The target is a DUF4258 domain-containing protein from unclassified Candidatus Micrarchaeota.

Target sequence, possibly a single domain: MEYPFPKWLGKPVLFSRHASEEALNDNIPAAKILETLEEGVETKEKRRKGVLELVKGFKDEVLKVVVADRGDCWLVVTVIRFKR

Starting nanobody (VHH), numbered sequentially like the target: QVQLVESGGGLVQAGGSLRLSCAASGRIPSNYRMGWFRQAPGKEREFVAVVSISGGDTDYAHSVKGRFTISRDNAKNTVYLQMNSLKPEDTAVYYCAVVRRLRGRLYAAYWGQGTQVTVSS

Predicted complex (target, then binder):
Amino acid sequence: MEYPFPKWLGKPVLFSRHASEEALNDNIPAAKILETLEEGVETKEKRRKGVLELVKGFKDEVLKVVVADRGDCWLVVTVIRFKR
Amino acid sequence: QVQLVESGGGLVQAGGSLRLSCAASGRIPSNYRMGWFRQAPGKEREFVAVVSISGGDTDYAHSVKGRFTISRDNAKNTVYLQMNSLKPEDTAVYYCAVVRRLRGRLYAAYWGQGTQVTVSS
Repeated sequence: MEYPFPKWLGKPVLFSRHASEEALNDNIPAAKILETLEEGVETKEKRRKGVLELVKGFKDEVLKVVVADRGDCWLVVTVIRFKR
Repeated sequence: QVQLVESGGGLVQAGGSLRLSCAASGRIPSNYRMGWFRQAPGKEREFVAVVSISGGDTDYAHSVKGRFTISRDNAKNTVYLQMNSLKPEDTAVYYCAVVRRLRGRLYAAYWGQGTQVTVSS
């Protein structure tokens, strides 16, 4: 079993310092961020090549996760929470 | 966690047909697709065909369009590739995959171990 990092689309998911701080400040569990990647909907927002933006609704909020394809990993760059 | 098991590969003469099967174990989210890729020796793995989980939305590589048909049996969580009018150029290891289309690109979440298809002239 290989568990150093969770995987998405065959590659490990890493968090930038900025994204980790955002998640901590807003009390957003890593599991919720990963669920947004796995089950969320890609936005129509145009981003730089290799950067994706996914959004998922939850009971009392919407999460937006911005993630970059670094080749060997996915790097979560930004996590934004919108309260309802 | 999804495991994929391919079957149906083998040796066939040019002009013949084969049917590949891929059974999936585990849950596949509805925004994913199942499909087939292939890799000939010394070449990069290339897209062959993909089908939505519902079975109604398909896409094919130009090189196989009209000769190959992808389908899915939702009750069995199984995808099929019917390969007709086979050519020696179709010789490759065929891999089943669970993929997601993001920004027009297919990303593979899970791969099978592959099944060899050999088309003799």

All structures and the effects of all sequence changes are inferred by computation, not measured.

The first design changes the nanobody's arginine 27 to glycine, arginine 100 to glycine and leucine 102 to phenylalanine, and ranks far lower than the starting sequence, which remains the template. In the template, Arg27 of CDR1 forms a salt bridge with target Glu39. In CDR3, Arg100 hydrogen-bonds to the backbone of target Leu37, Glu38 and Gly40, while Leu102 lies against target Trp8, Glu42 and Leu52. Glycine cannot supply either arginine's side-chain bonds, but the variant has no reliable pose and the three effects cannot be separated.

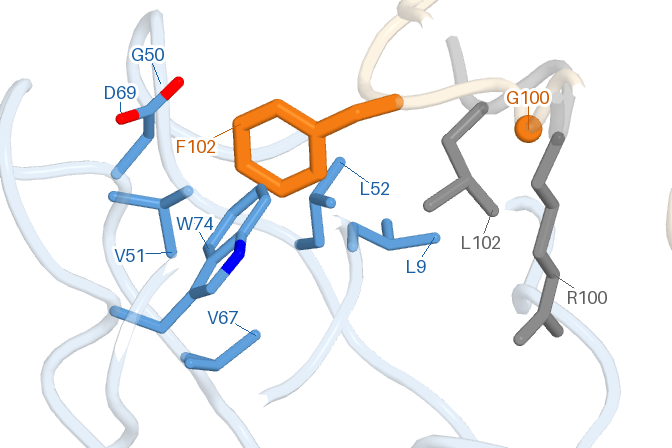
Leucine 102 to phenylalanine and arginine 100 to glycine, overlaid on the template's pose near target Leu9, Leu52 and Trp74, with old side chains gray, new ones orange and target residues blue. Each close-up shows one of several predicted models, with close polar atoms joined by dashes; the text goes by what most predictions agree on, which may be fewer bonds.

With leucine 102 to methionine alone, the modelled interaction gets weaker. The new side chain still meets target Trp8 and Leu52 but exchanges Glu42 for Leu9. Both residues are hydrophobic, so the compact, branched leucine may simply fit better than the more flexible methionine.

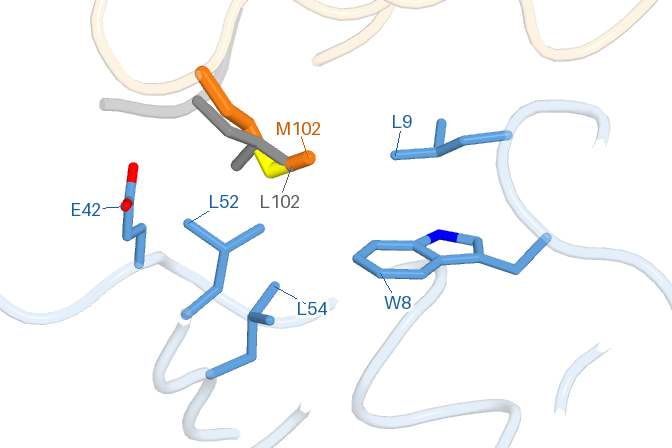
Leucine 102 to methionine, with target Trp8, Leu9, Glu42 and Leu52.

Replacing tyrosine 107 with threonine decreases predicted affinity. The template's CDR3 tyrosine rests against target Leu9, in a loop, and Trp74, in a strand. The variant cannot be placed with confidence, but threonine is probably too short to cover this hydrophobic surface.

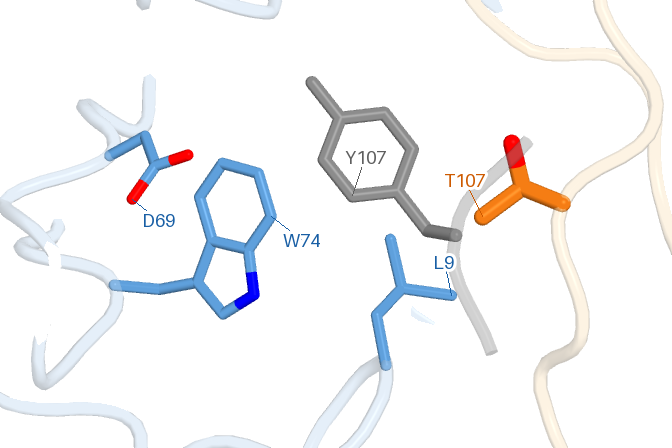
Tyrosine 107 to threonine, with target Leu9, Asp69 and Trp74.

A design combining asparagine 31 to arginine, arginine 101 to lysine and glycine 104 to asparagine scores above the template and takes its place. Asn31 of CDR1 only grazes the target, whereas Arg31 hydrogen-bonds to the backbone of target Glu39 and lies along Glu39, Gly40 and Val41. Binder positions 101 and 104 make no lasting contact before or after. Position 31 is thus the likeliest source of the gain, although this design alone cannot establish that.

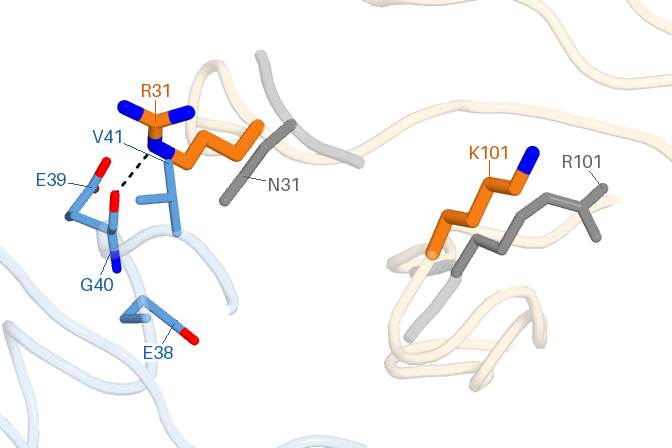
Asparagine 31 to arginine and arginine 101 to lysine, with target Glu38, Glu39, Gly40 and Val41.

The reversion of arginine 31 to asparagine, with Lys101 and Asn104 retained, ranks lower. Asparagine hydrogen-bonds to the backbone of target Gly40 but gives up the bond to Glu39 and the packing along Glu39 to Val41. This isolates a contribution from Arg31, which stays in the template. Its length and positive charge plausibly suit the acidic end of this target helix.

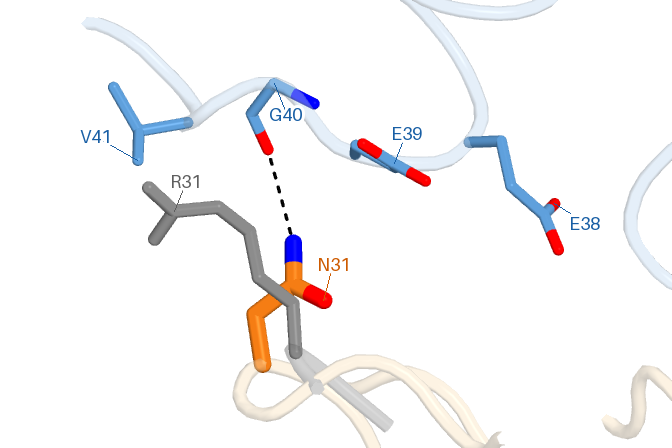
Arginine 31 to asparagine, with target residues Glu38 to Val41.

Predicted affinity increases when arginine 103 goes to tyrosine in CDR3, and this design becomes the template. The arginine's salt bridge to target Glu42 and its hydrogen bond to the Val51 backbone disappear, while the binder's main-chain bond to Glu42 persists. Tyrosine fits against target Glu42, Thr43 and Leu52, and hydrogen-bonds to the side chain of Thr43 and the backbone of Thr43 and Glu53. Binder Leu102 loses touch with target Leu52. A ring with a polar tip appears to be worth more here than a charge pair, which may be weakened by exposure to water.

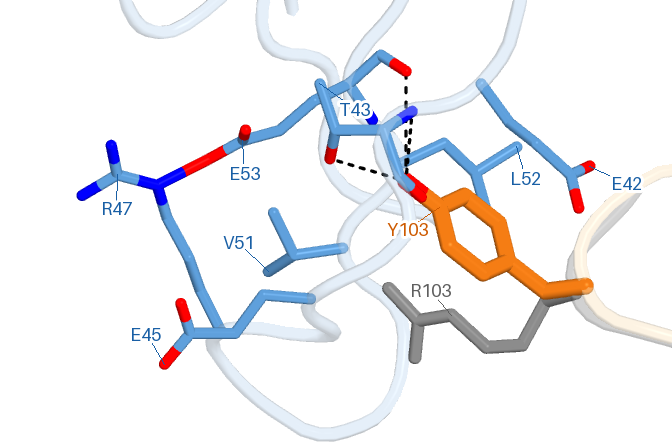
Arginine 103 to tyrosine, with target Glu42, Thr43, Val51, Leu52 and Glu53.

Changing tyrosine 107 to methionine makes the modelled interaction much weaker. In the current template the tyrosine spans target Leu9, Leu52 and Trp74, and methionine misses Leu52. Other binder residues shift too: Arg100 leaves target Leu9, and Tyr103 loses its packing with Glu42 and its bond to the Thr43 backbone, although Leu102 gains contact with Glu42. The broad ring may help seat the whole CDR3 loop, which hydrophobicity alone does not seem to do.

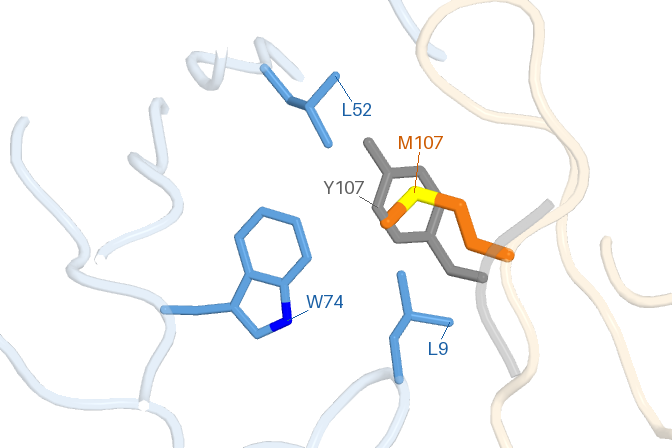
Tyrosine 107 to methionine, with target Leu9, Leu52 and Trp74.

Leucine 102 to tyrosine, tyrosine 103 to tryptophan and alanine 108 to methionine together score far below the template. No dependable pose emerges. All three enlarge CDR3 side chains: binder Leu102 sits against target Trp8, Ala108 just brushes Leu9 and Gly10, and Tyr103 bonds to Thr43 and Glu53. Crowding and loss of the tyrosine hydroxyl are both plausible causes, but neither is isolated.

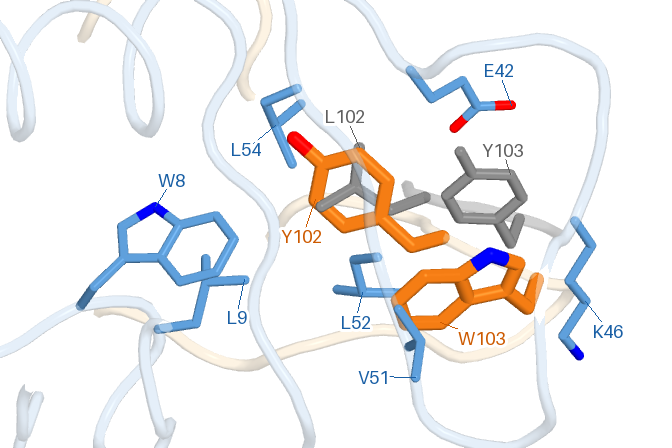
Tyrosine 103 to tryptophan and leucine 102 to tyrosine, overlaid on the template's pose near target Trp8, Glu42, Lys46 and Leu52.

For arginine 100 to leucine, predicted affinity decreases sharply. Leucine preserves the contact with target Leu9 but cannot make the hydrogen bonds to the backbone of Leu37, Glu38 and Gly40. Nearby, binder Arg31 moves its backbone partner from target Glu39 to Gly40, and Leu102 picks up Glu42. The lost bonds lie where a target helix ends. Such sites typically expose carbonyl oxygens, so arginine probably acts as a positively charged cap that a hydrocarbon side chain cannot replace.

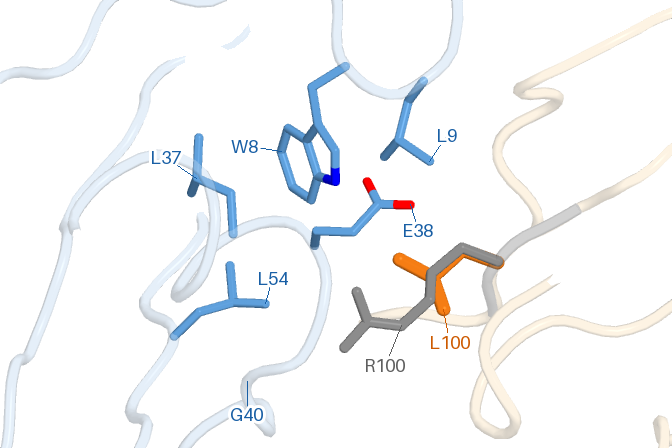
Arginine 100 to leucine, with target Leu9, Leu37, Glu38 and Gly40.

The design carrying arginine 27 to tryptophan ranks about level with the template, which is retained. The salt bridge to target Glu39 is gone, and tryptophan finds no steady contact in its place. That charge pair therefore seems to contribute little, in contrast to the backbone bonds of binder Arg100.

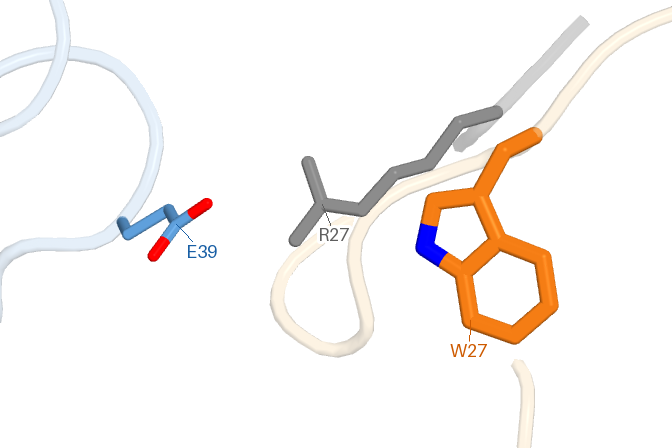
Arginine 27 to tryptophan, with target Glu39.

On replacement of tyrosine 103 with histidine, the modelled interaction gets weaker. Histidine keeps the main-chain bond to target Glu42, adds another hydrogen bond to that residue, and still lies against Glu42 and Leu52. It no longer engages Thr43 or Glu53. New contacts from binder Arg31 to the target Gly40 backbone, and from Leu102 to Glu42 and Leu52, do not compensate. The smaller ring probably lacks the reach of tyrosine's hydroxyl.

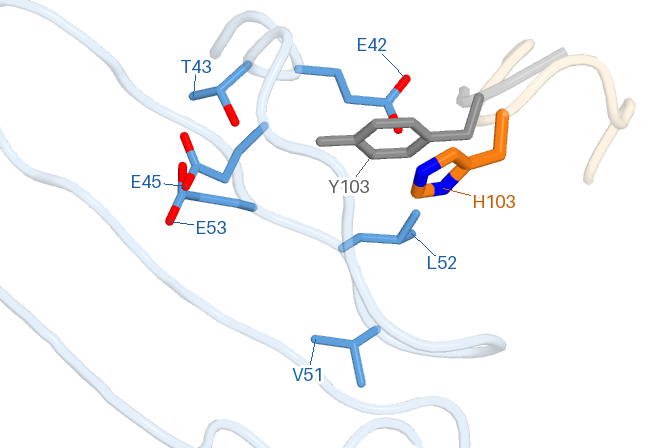
Tyrosine 103 to histidine, with target Glu42, Thr43, Leu52 and Glu53.

The combination of tyrosine 32 to valine, tyrosine 103 to asparagine and tyrosine 107 to tryptophan ranks far lower. In the template, Tyr32 of CDR1 rests against target Leu9 and Glu38 and hydrogen-bonds to Glu38. Valine has neither its ring nor its hydroxyl, Asn103 is much shorter than the tyrosine it replaces, and Trp107 is bulkier. With the variant's placement uncertain, the loss cannot be assigned to any one replacement.

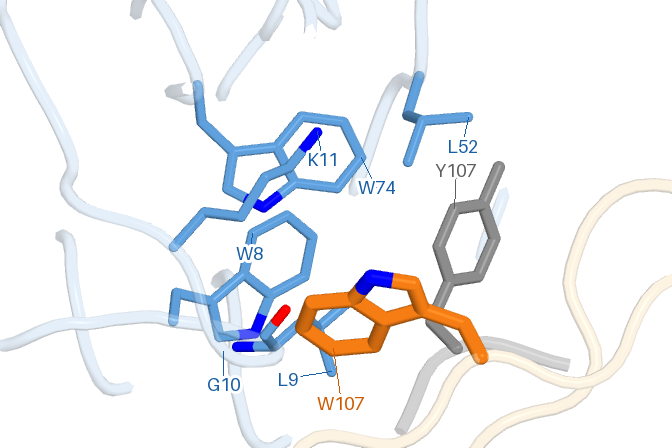
Tyrosine 107 to tryptophan, overlaid on the template's pose near target Trp8, Leu9, Leu52 and Trp74.

Arginine 27 to aspartate, tyrosine 32 to phenylalanine and tyrosine 103 to phenylalanine give a large decrease in predicted affinity. The phenylalanines retain the rings but lack the hydroxyls that can bond to target Glu38, Thr43 and Glu53. Aspartate also puts a negative charge where the template pairs with target Glu39. Either lost hydrogen bonds or repulsion could be responsible, and there is no trustworthy pose to distinguish them.

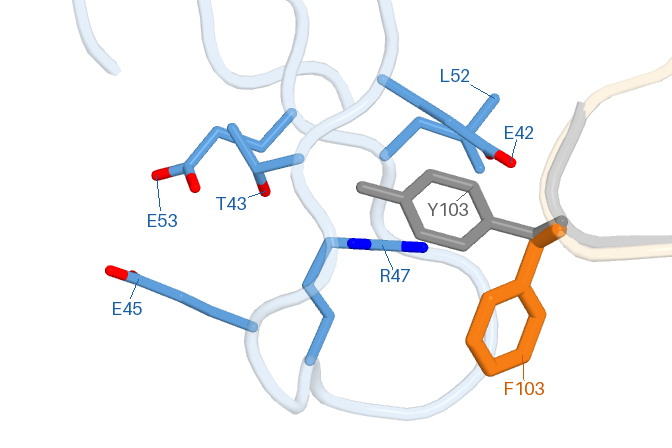
Tyrosine 103 to phenylalanine, with target Glu42, Thr43, Leu52 and Glu53.

With arginine 27 to tyrosine, arginine 31 to valine and tyrosine 107 to lysine, the design scores far below the template. Its binding mode is unresolved. The replacements remove both CDR1 arginines that meet target Glu39 and put a charge where a ring covers Leu9, Leu52 and Trp74. Earlier single replacements make binder positions 31 and 107 likelier causes than position 27.

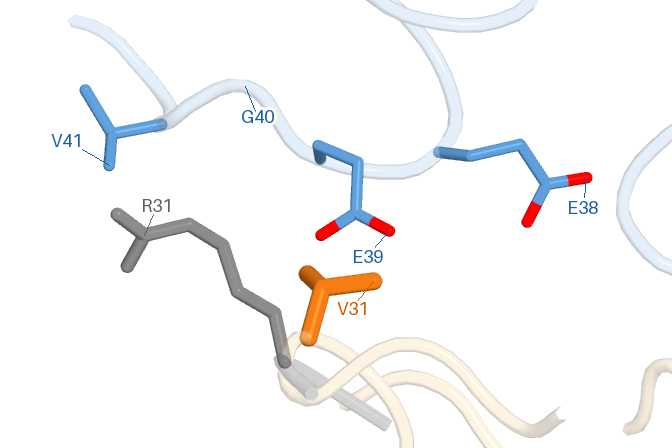
Arginine 31 to valine, overlaid on the template's pose near target residues Glu38 to Val41.

The modelled interaction gets stronger with alanine 108 to proline, and this design becomes the template. Both residues only skim target Leu9 and Gly10, so the contacts do not explain the gain. Proline restricts the backbone and may hold CDR3 in a favorable shape next to binder Tyr107.

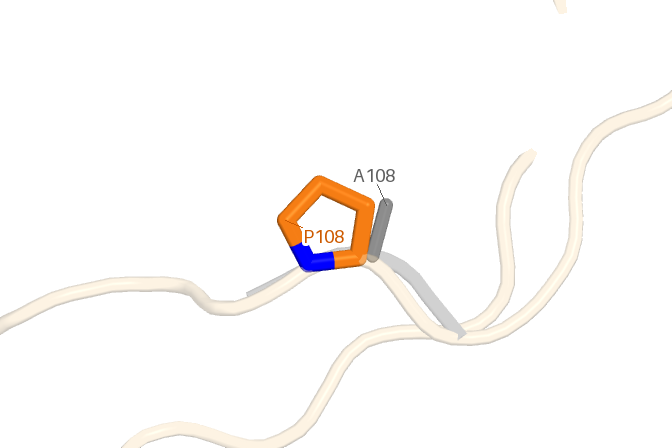
Alanine 108 to proline, with no target residue close enough to be drawn.

At the neighboring position, alanine 109 to methionine ranks far lower. Old and new side chains both touch target Leu9, so there is no lost contact to account for the drop. The space may admit only a small residue, with methionine straining the fit of the loop.

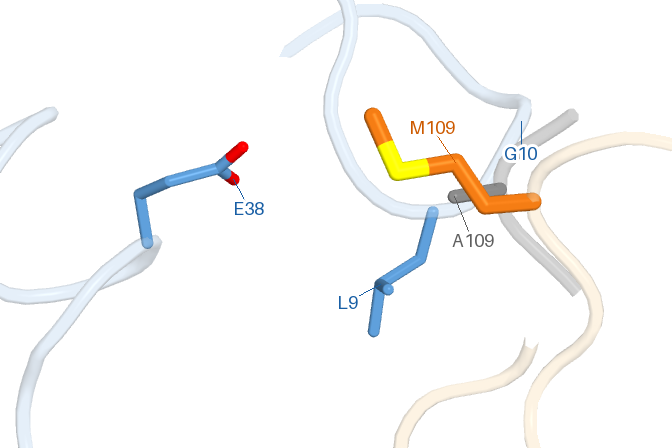
Alanine 109 to methionine, with target Leu9, Gly10 and Glu38.

Predicted affinity decreases steeply for arginine 27 to histidine, tyrosine 32 to histidine and tyrosine 107 to leucine, taken together. In this template, binder Tyr32 hydrogen-bonds to target Trp8 as well as Glu38, and histidine may be too short to do the same. Leucine removes the ring spanning target Leu9, Leu52 and Trp74, while His27 is unlikely to keep the salt bridge to Glu39. The variant has no credible pose, and the individual effects remain unknown.

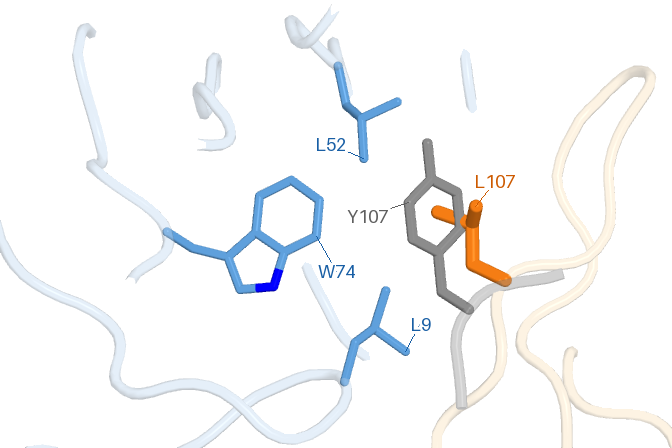
Tyrosine 107 to leucine, with target Leu9, Leu52 and Trp74.

The best design overall carries asparagine 31 to arginine, arginine 101 to lysine, arginine 103 to tyrosine, glycine 104 to asparagine and alanine 108 to proline. It scores far above the starting nanobody, and its interface is predicted with confidence.

Final sequence: QVQLVESGGGLVQAGGSLRLSCAASGRIPSRYRMGWFRQAPGKEREFVAVVSISGGDTDYAHSVKGRFTISRDNAKNTVYLQMNSLKPEDTAVYYCAVVRKLYNRLYPAYWGQGTQVTVSS

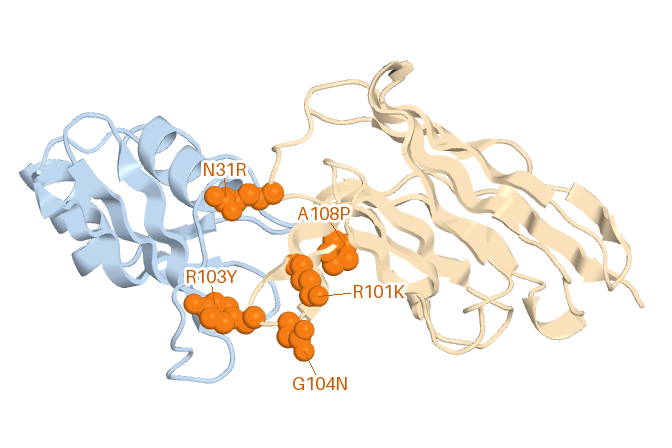
The whole final complex, with the target pale blue, the binder pale orange and side chains that differ from the start as orange spheres.

The predictions favor a binder that combines backbone hydrogen bonds with aromatic packing. Around the target's helix end, from Leu37 to Val41, they favor long, positively charged hydrogen-bond donors at binder positions 100 and 31. Tyrosine is preferred at 103, where it lies against target Glu42, Thr43, Lys46 and Leu52 and bonds to Thr43 and Glu53, and at 107, where it covers Leu9, Leu52 and Trp74. Binder Tyr32 links target Trp8, Leu9 and Glu38, although it is never replaced alone. Leucine at 102 suits target Trp8, proline is favored at 108, and alanine at 109 fits beside target Leu9.

The salt bridge from position 27 appears dispensable, the one from 103 can be traded for tyrosine's contacts, and no separate benefit is established for Lys101 or Asn104. The predictions argue against shortening the side chains at 31 and 103, putting a nonpolar residue at 100, removing the ring at 107, using methionine at 102 or adding bulk at 109.